The target is a hydrolase from Alistipes.

Target sequence: MAVRNATIAVDFDGTVVTHAYPHIGMDAGAVPVLRELVRNDCRLILLTMRSGHLLDDAVRWFRERDIPLYAVNDNPTQHAWSSSPKVHADLYIDDSALGCPIRFMEGVSRAVADWQEIRRQLVRDGYLD

Starting minibinder: QREPMILTEEEWEEFRRYNAAQRRRIERRLRRAGRDSREGLRAAYEAAFTPRWYREAIAEIRERLRRRRQ

Predicted starting complex, target first:
């Protein structure tokens, strides 16, 4: 049975796109998986160290690819029940998180999140069908 | 110019209804055709939940909510 209505926080640089900060790297294969999560009623939070114009660039990256976000560096629903500065999510996807699958893409010197393996884990754990 | 893709809580609630309705239409169509295997449904979802579908759904939701406030 699929887990619906989950709030999922995703990092940007090194997770959704390859590492190229302050520029935007290549799509790491995230787009189709993020779309699957959204059609399964998951709420995506962009959780990134980017700020100012660099944050606007990342938000635009999602807009240009028509991937809806619930929030950016925030969880609006959290404010009703917690004043914690940690952004609450049911799941965090970040290439720096212990246990996040990573891989090296052709022509890229730093590892990036492995969305093929992430998808397998999302299916295993009931976030995707 | 593209619509903003950060949705309010109210917009998310409507969007959830749009997603469920789309999934049900696809499921019924494939079941009637005898093509409702796991692989068949996944392929149909990918074909139906396009970038254009998201844009149009969100635009329609925003228009409906705007009309309700009038």

All structures and outcomes here are computed predictions, and none has been tested experimentally.

## Step 1: R16F and R42S

With R16F and R42S, the design is a far poorer predicted binder. In the starting design, the binder's Arg16 in helix 1 lies against target Asp41, close to the like charge of Arg43. The binder's Arg42 in helix 2 forms a salt bridge with target Glu36 and rests against Arg119.

Phenylalanine offers Asp41 no polar partner, and serine cannot form the salt bridge. Either could matter, but the variant has no reliable pose to inspect. The starting design remains the baseline.

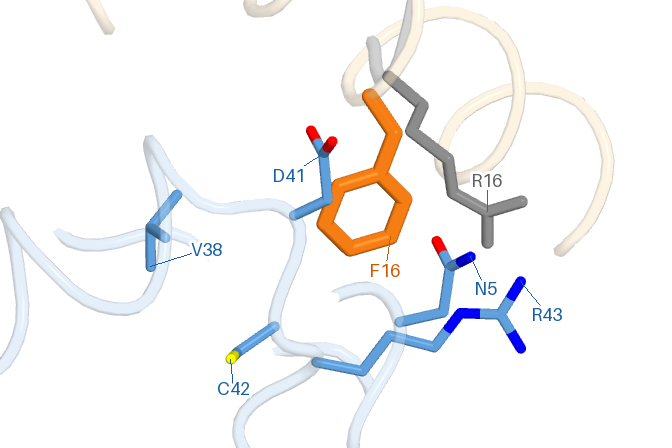
R16F near target Asn5, Asp41 and Arg43, with the old side chain gray, the new one orange and target residues blue. Here and below, any dashes link polar atoms that lie close in one sampled model; the text counts only contacts that most of the models share.

## Step 2: E3D, F15M and R52E

The replacements E3D, F15M and R52E give a better predicted binder. Glu3, in the binder's N-terminal loop, only grazes target Arg63, whereas Asp3 forms a salt bridge with it and also contacts Val59. The shorter side chain seems to place the charge more usefully.

In helix 1, Met15 does not hold the contacts Phe15 made with target Val38 and Pro68, although the binder's Trp12 now reaches Val38. Position 52 in helix 3 has no lasting target contact either way. The salt bridge is the likeliest source of the gain, but it is not tested alone. All three replacements enter the baseline.

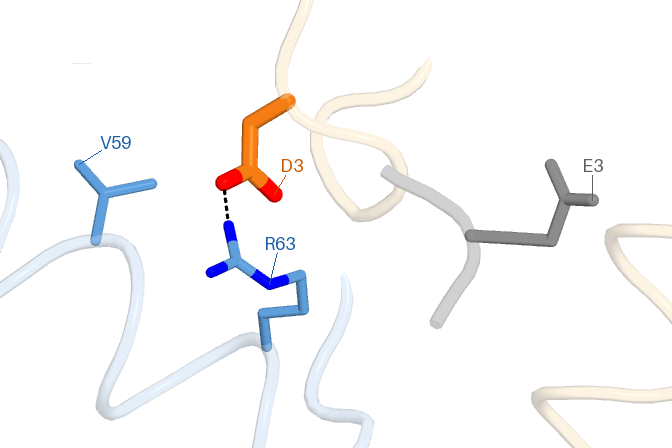
E3D beside target Val59 and Arg63.

## Step 3: L30A and A57L

Combining L30A in helix 1 with A57L in helix 3 makes a poorer predicted binder. Neither position holds a target contact before or after, and the binder's Met15 even gains one with target Pro68, so the interface does not explain the decline. Trimming Leu30 or enlarging Ala57 may disturb the binder's own packing. The baseline stays.

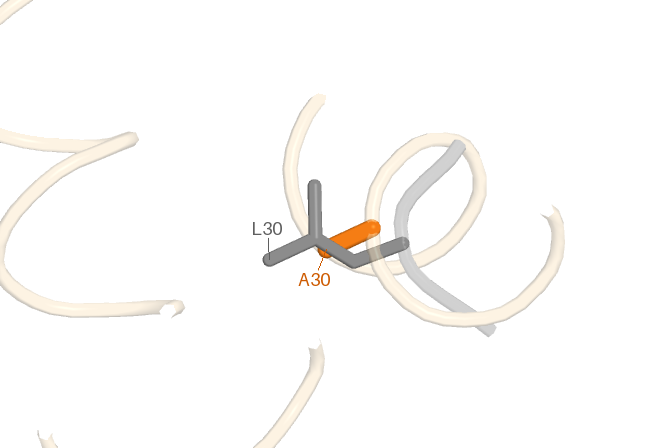
L30A, with no target residue close enough to draw.

## Step 4: N19A, F49L and Y54K

Next come N19A, F49L and Y54K, and the result is a much poorer predicted binder. In the baseline, the binder's Asn19 hydrogen-bonds to target Asp41 and the Val38 backbone. Phe49, in the loop before helix 3, leans on target Arg39, while Tyr54 in helix 3 covers Val38 and hydrogen-bonds to the Arg39 backbone.

Alanine cannot make those side-chain hydrogen bonds, leucine lacks the flat ring, and lysine brings charge to a nonpolar contact. With no dependable pose, the blame cannot be divided. None is kept.

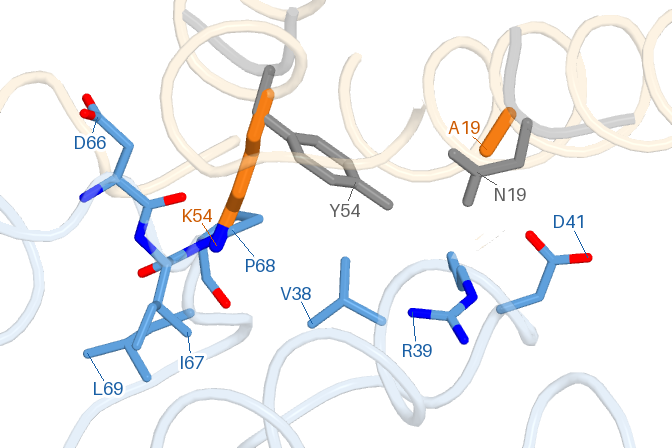
Y54K and N19A with target Val38, Arg39, Asp41 and Pro68.

## Step 5: I6V and Y54T

The variant carrying I6V and Y54T is also a far poorer predicted binder. In the N-terminal loop, Val6 still touches target Leu69, as Ile6 does. Thr54 contacts target Asp66 and Pro68 but gives up the tyrosine's hold on Val38 and the Arg39 backbone. The binder's Asn19 also loses its hydrogen bond to target Asp41.

The contacts point toward position 54, where threonine probably lacks the reach, though I6V may contribute. Both are dropped.

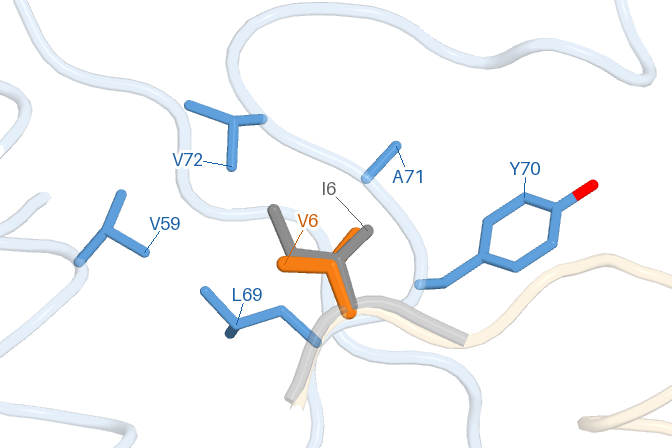
I6V beside target Val59, Leu69 and Val72.

## Step 6: R16Q and A57L

Pairing R16Q with A57L yields a better predicted binder. The binder's Arg16 merely rests against target Asn5 and Asp41, whereas Gln16 hydrogen-bonds to Asn5 and the Asp41 backbone. A neutral amide can both donate and accept hydrogen bonds, and it avoids placing a positive charge near target Arg43.

Leu57 still has no lasting target contact. Elsewhere, the binder's Met15 settles on target Val38 and Pro68, and Tyr54 gains Pro68, while Asn19 loses its hydrogen bonds and Trp12 loses Val38. Since A57L was also in the poorer variant of step 3, Gln16 is the more plausible contributor. Both are carried forward.

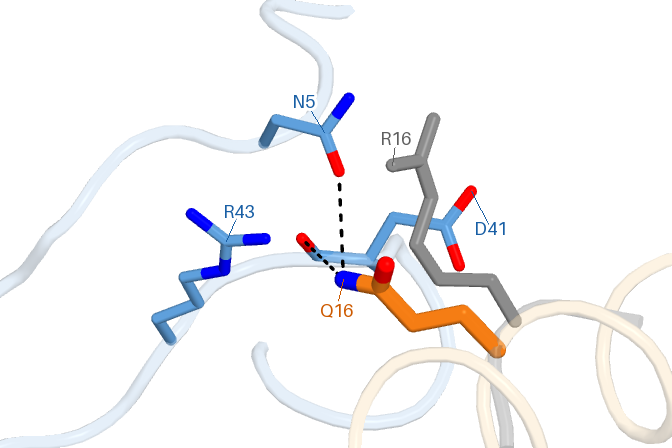
R16Q with target Asn5, Asp41 and Arg43.

## Step 7: G40S and A48E

G40S and A48E, both in helix 2, produce a far poorer predicted binder. Neither position engages the target steadily in either design, so the contacts offer no explanation. Small residues often sit where helices pack closely, and a larger or charged one could distort the fold. The baseline is unchanged.

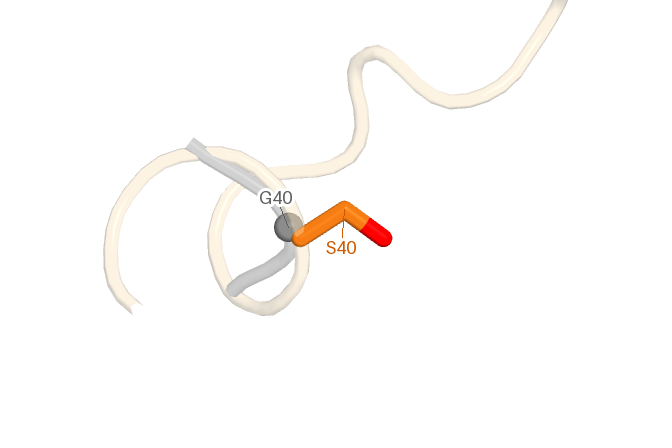
G40S, with no target residue in drawing range.

## Step 8: M5I, I6A and R23Q

After M5I, I6A and R23Q, the design is a much poorer predicted binder, with no trustworthy pose. The binder's Met5 normally lies along target Arg63, Asp66, Ile67 and Pro68 and makes a backbone hydrogen bond with Leu69. Ile6 covers target Val59, Leu69 and Val72. Arg23, in helix 1, forms a salt bridge with target Asp41 and hydrogen-bonds to the Arg39 backbone.

Branched isoleucine may fit less well than flexible methionine, alanine covers little surface, and glutamine has no charge for Asp41. Any of these could contribute, and all are discarded.

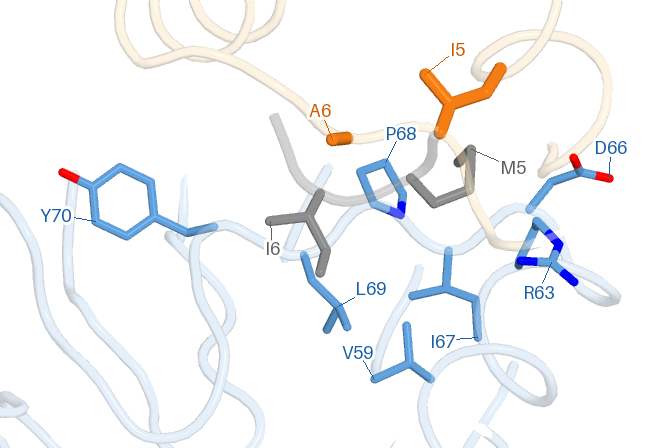
M5I and I6A along target Val59, Arg63, Pro68 and Leu69.

## Step 9: M5P, I6V and Y54I

A far poorer predicted binder results from M5P, I6V and Y54I, and its position on the target is uncertain. Proline lacks both a backbone NH and methionine's reach, so it could upset the loop's pairing with target Leu69. Valine shortens the binder's Ile6, and isoleucine removes the Tyr54 ring from target Val38 and Pro68. Their effects cannot be separated here, and the baseline stands.

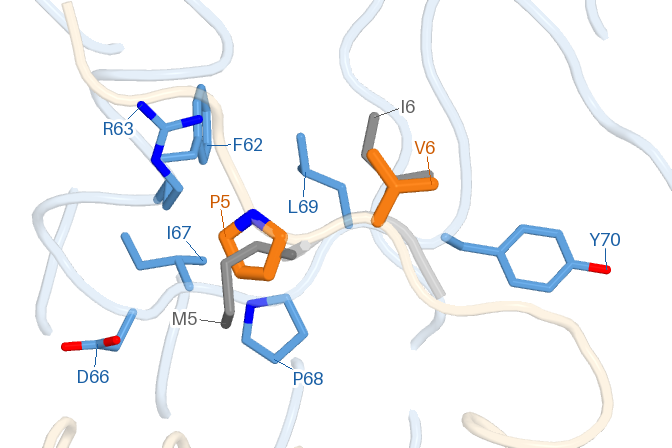
M5P and I6V near target Arg63, Ile67, Pro68 and Leu69.

## Step 10: A21E and W53Y

A21E and W53Y leave the design an about equally good predicted binder. Neither position 21 in helix 1 nor position 53 in helix 3 has a steady target contact, before or after. These sites appear to tolerate the changes, but the pair is not adopted.

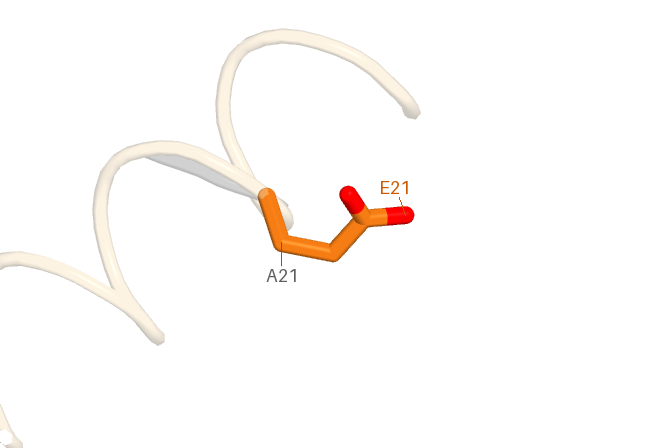
A21E, with no target residue near enough to show.

## Step 11: M5W, E9F and R38Y

Introducing M5W, E9F and R38Y makes a much poorer predicted binder that finds no convincing pose. Tryptophan may be too bulky for the space the binder's Met5 occupies between target Arg63 and Pro68. In helix 1, phenylalanine cannot reproduce Glu9's hydrogen bond to target Tyr70. The binder's Arg38 in helix 2 only brushes target Asp129, so it seems a less likely cause. None is retained.

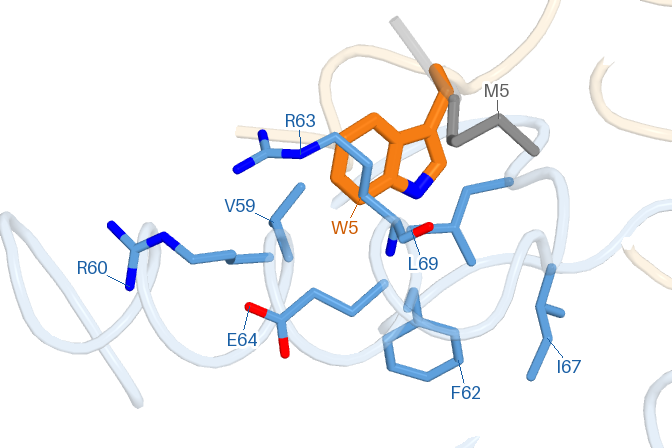
M5W among target Val59, Arg63, Ile67 and Leu69.

## Step 12: I26V and G40S

With I26V in helix 1 and G40S in helix 2, the design is a comparable predicted binder. Neither site holds a target contact before or after. The binder's Asn19 regains its hydrogen bonds, while Glu9 loses its bond to target Tyr70 and Tyr54 leaves Pro68.

Ser40 is tolerated here, which suggests that A48E was the main problem in step 7. The baseline keeps Ile26 and Gly40.

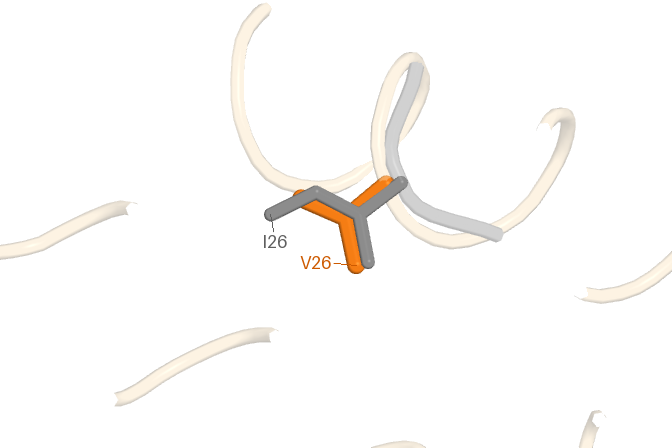
I26V, with no target residue close enough to appear.

## Step 13: M15G and Q16I

The neighboring replacements M15G and Q16I give a far poorer predicted binder, without a reliable pose. Glycine removes the side chain covering target Val38 and Pro68 and tends to loosen a helix. Isoleucine cannot make Gln16's hydrogen bonds to target Asn5 and Asp41.

As in step 1, a nonpolar residue at binder position 16 accompanies a large decline. That fits a preference for polarity there, although neither test isolates it. Both are rejected.

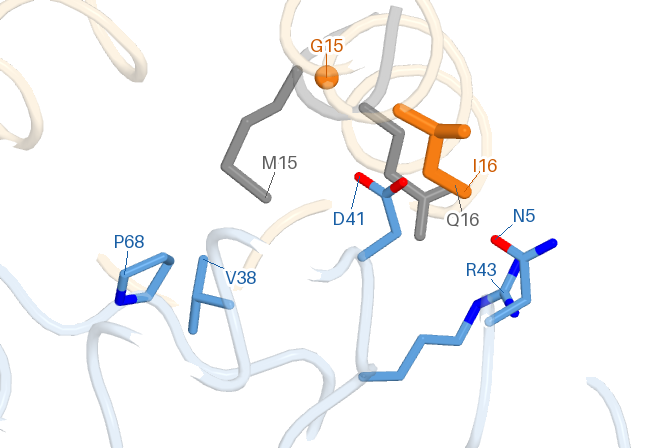
Q16I and M15G with target Asn5, Val38, Asp41 and Pro68.

## Step 14: M5P and I6V

M5P and I6V, this time with Tyr54 intact, still make a far poorer predicted binder with no settled pose. Changing these two loop residues is therefore enough for a large decline. Val6 was compatible with a defined pose in step 5, so proline is the stronger suspect, probably through the loss of Met5's packing and its backbone pairing with target Leu69. The baseline holds.

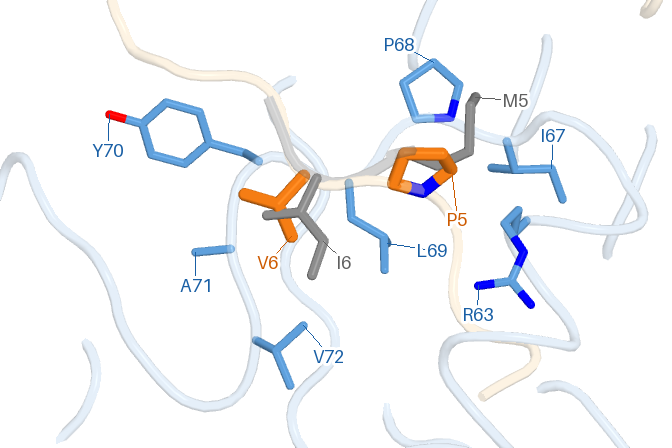
M5P and I6V beside target Arg63, Pro68, Leu69 and Val72.

## Step 15: Q22R and E27R

Two replacements in helix 1, Q22R and E27R, give a better predicted binder. Neither original residue has a steady target contact. Arg22 gains none, and Arg27 only comes near the like charge of target Arg4, which would ordinarily be unfavorable. The contacts do not account for the improvement, and an effect within the binder is only a guess. Both join the baseline.

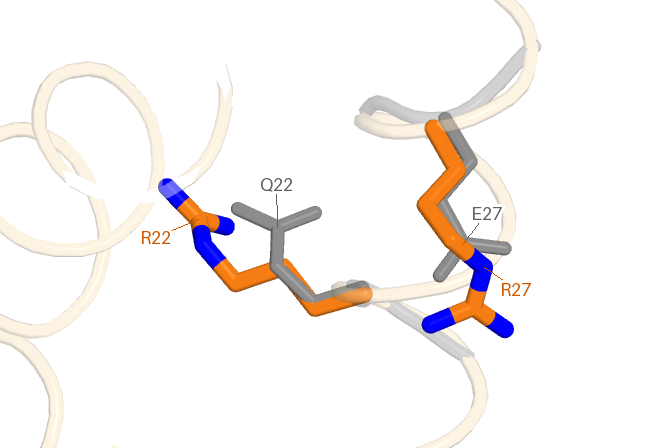
E27R and Q22R, with no target residue close enough to draw.

## Step 16: W12Y and R23W

Making W12Y and R23W in helix 1 leaves a much poorer predicted binder whose pose is unresolved. The binder's Trp12 spans target Val38, Arg43, Pro68, Leu69 and Tyr70, a surface that tyrosine's smaller ring may not fill. Tryptophan at position 23 cannot replace the salt bridge to target Asp41. Either loss could be responsible, and neither replacement is kept.

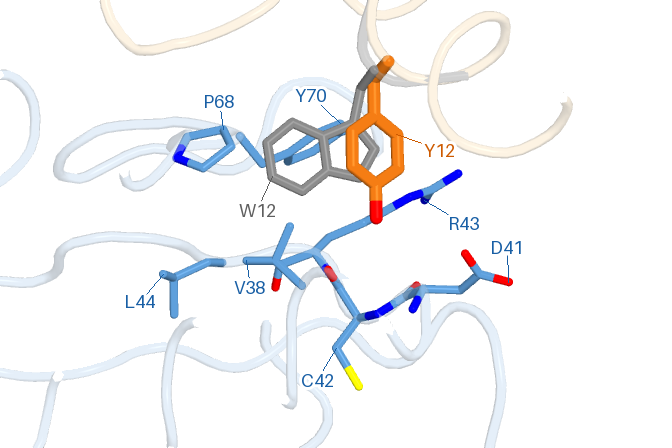
W12Y with target Val38, Arg43, Pro68 and Tyr70.

## The final design and what the target wants

The best design is the baseline from step 15, carrying E3D, F15M, R16Q, Q22R, E27R, R52E and A57L. It is a far better predicted binder than the starting design, and its interface is modelled with confidence.

Final sequence: QRDPMILTEEEWEEMQRYNAARRRRIRRRLRRAGRDSREGLRAAYEAAFTPEWYRELIAEIRERLRRRRQ

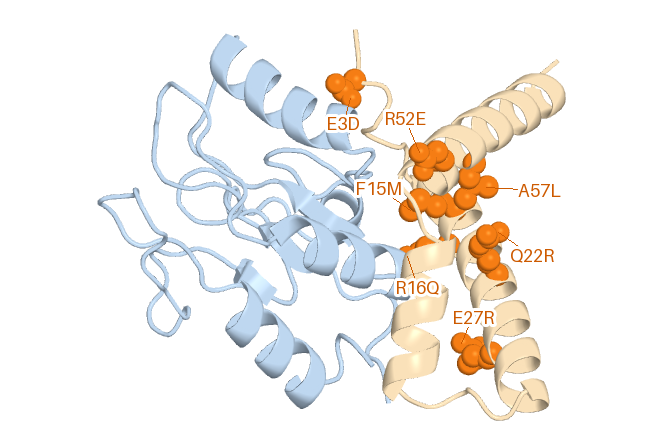
The final complex, with the target pale blue, the binder pale orange and side chains that differ from the start as orange spheres.

The predictions favor a nonpolar center over target Val38, Pro68 and Leu69, supplied by the binder's Trp12, Met15, Tyr54 and Ile58, with large aromatic rings at 12 and 54. Beside it, the binder's N-terminal loop pairs with the Leu69 backbone through Met5 and Leu7, with a flexible side chain at 5 and a sizable aliphatic one at 6. Binder Tyr45 and Phe49 lie against target Arg39.

Around that center, the favored designs match the target's polar groups: binder Asp3 with Arg63, Glu9 with Tyr70, Gln16 with Asn5 and the Asp41 backbone, Arg23 with Asp41, Arg42 with Glu36, and Arg55 with Asp66.

Because the replacements were tested in groups, the cautions are inferences. The predictions argue against proline or bulky rings at binder position 5, shrinking Trp12, Met15 or Tyr54, nonpolar residues at 16, and removing the charge at 23. Even away from the interface, they favor leaving Leu30 and Ala48 as they are.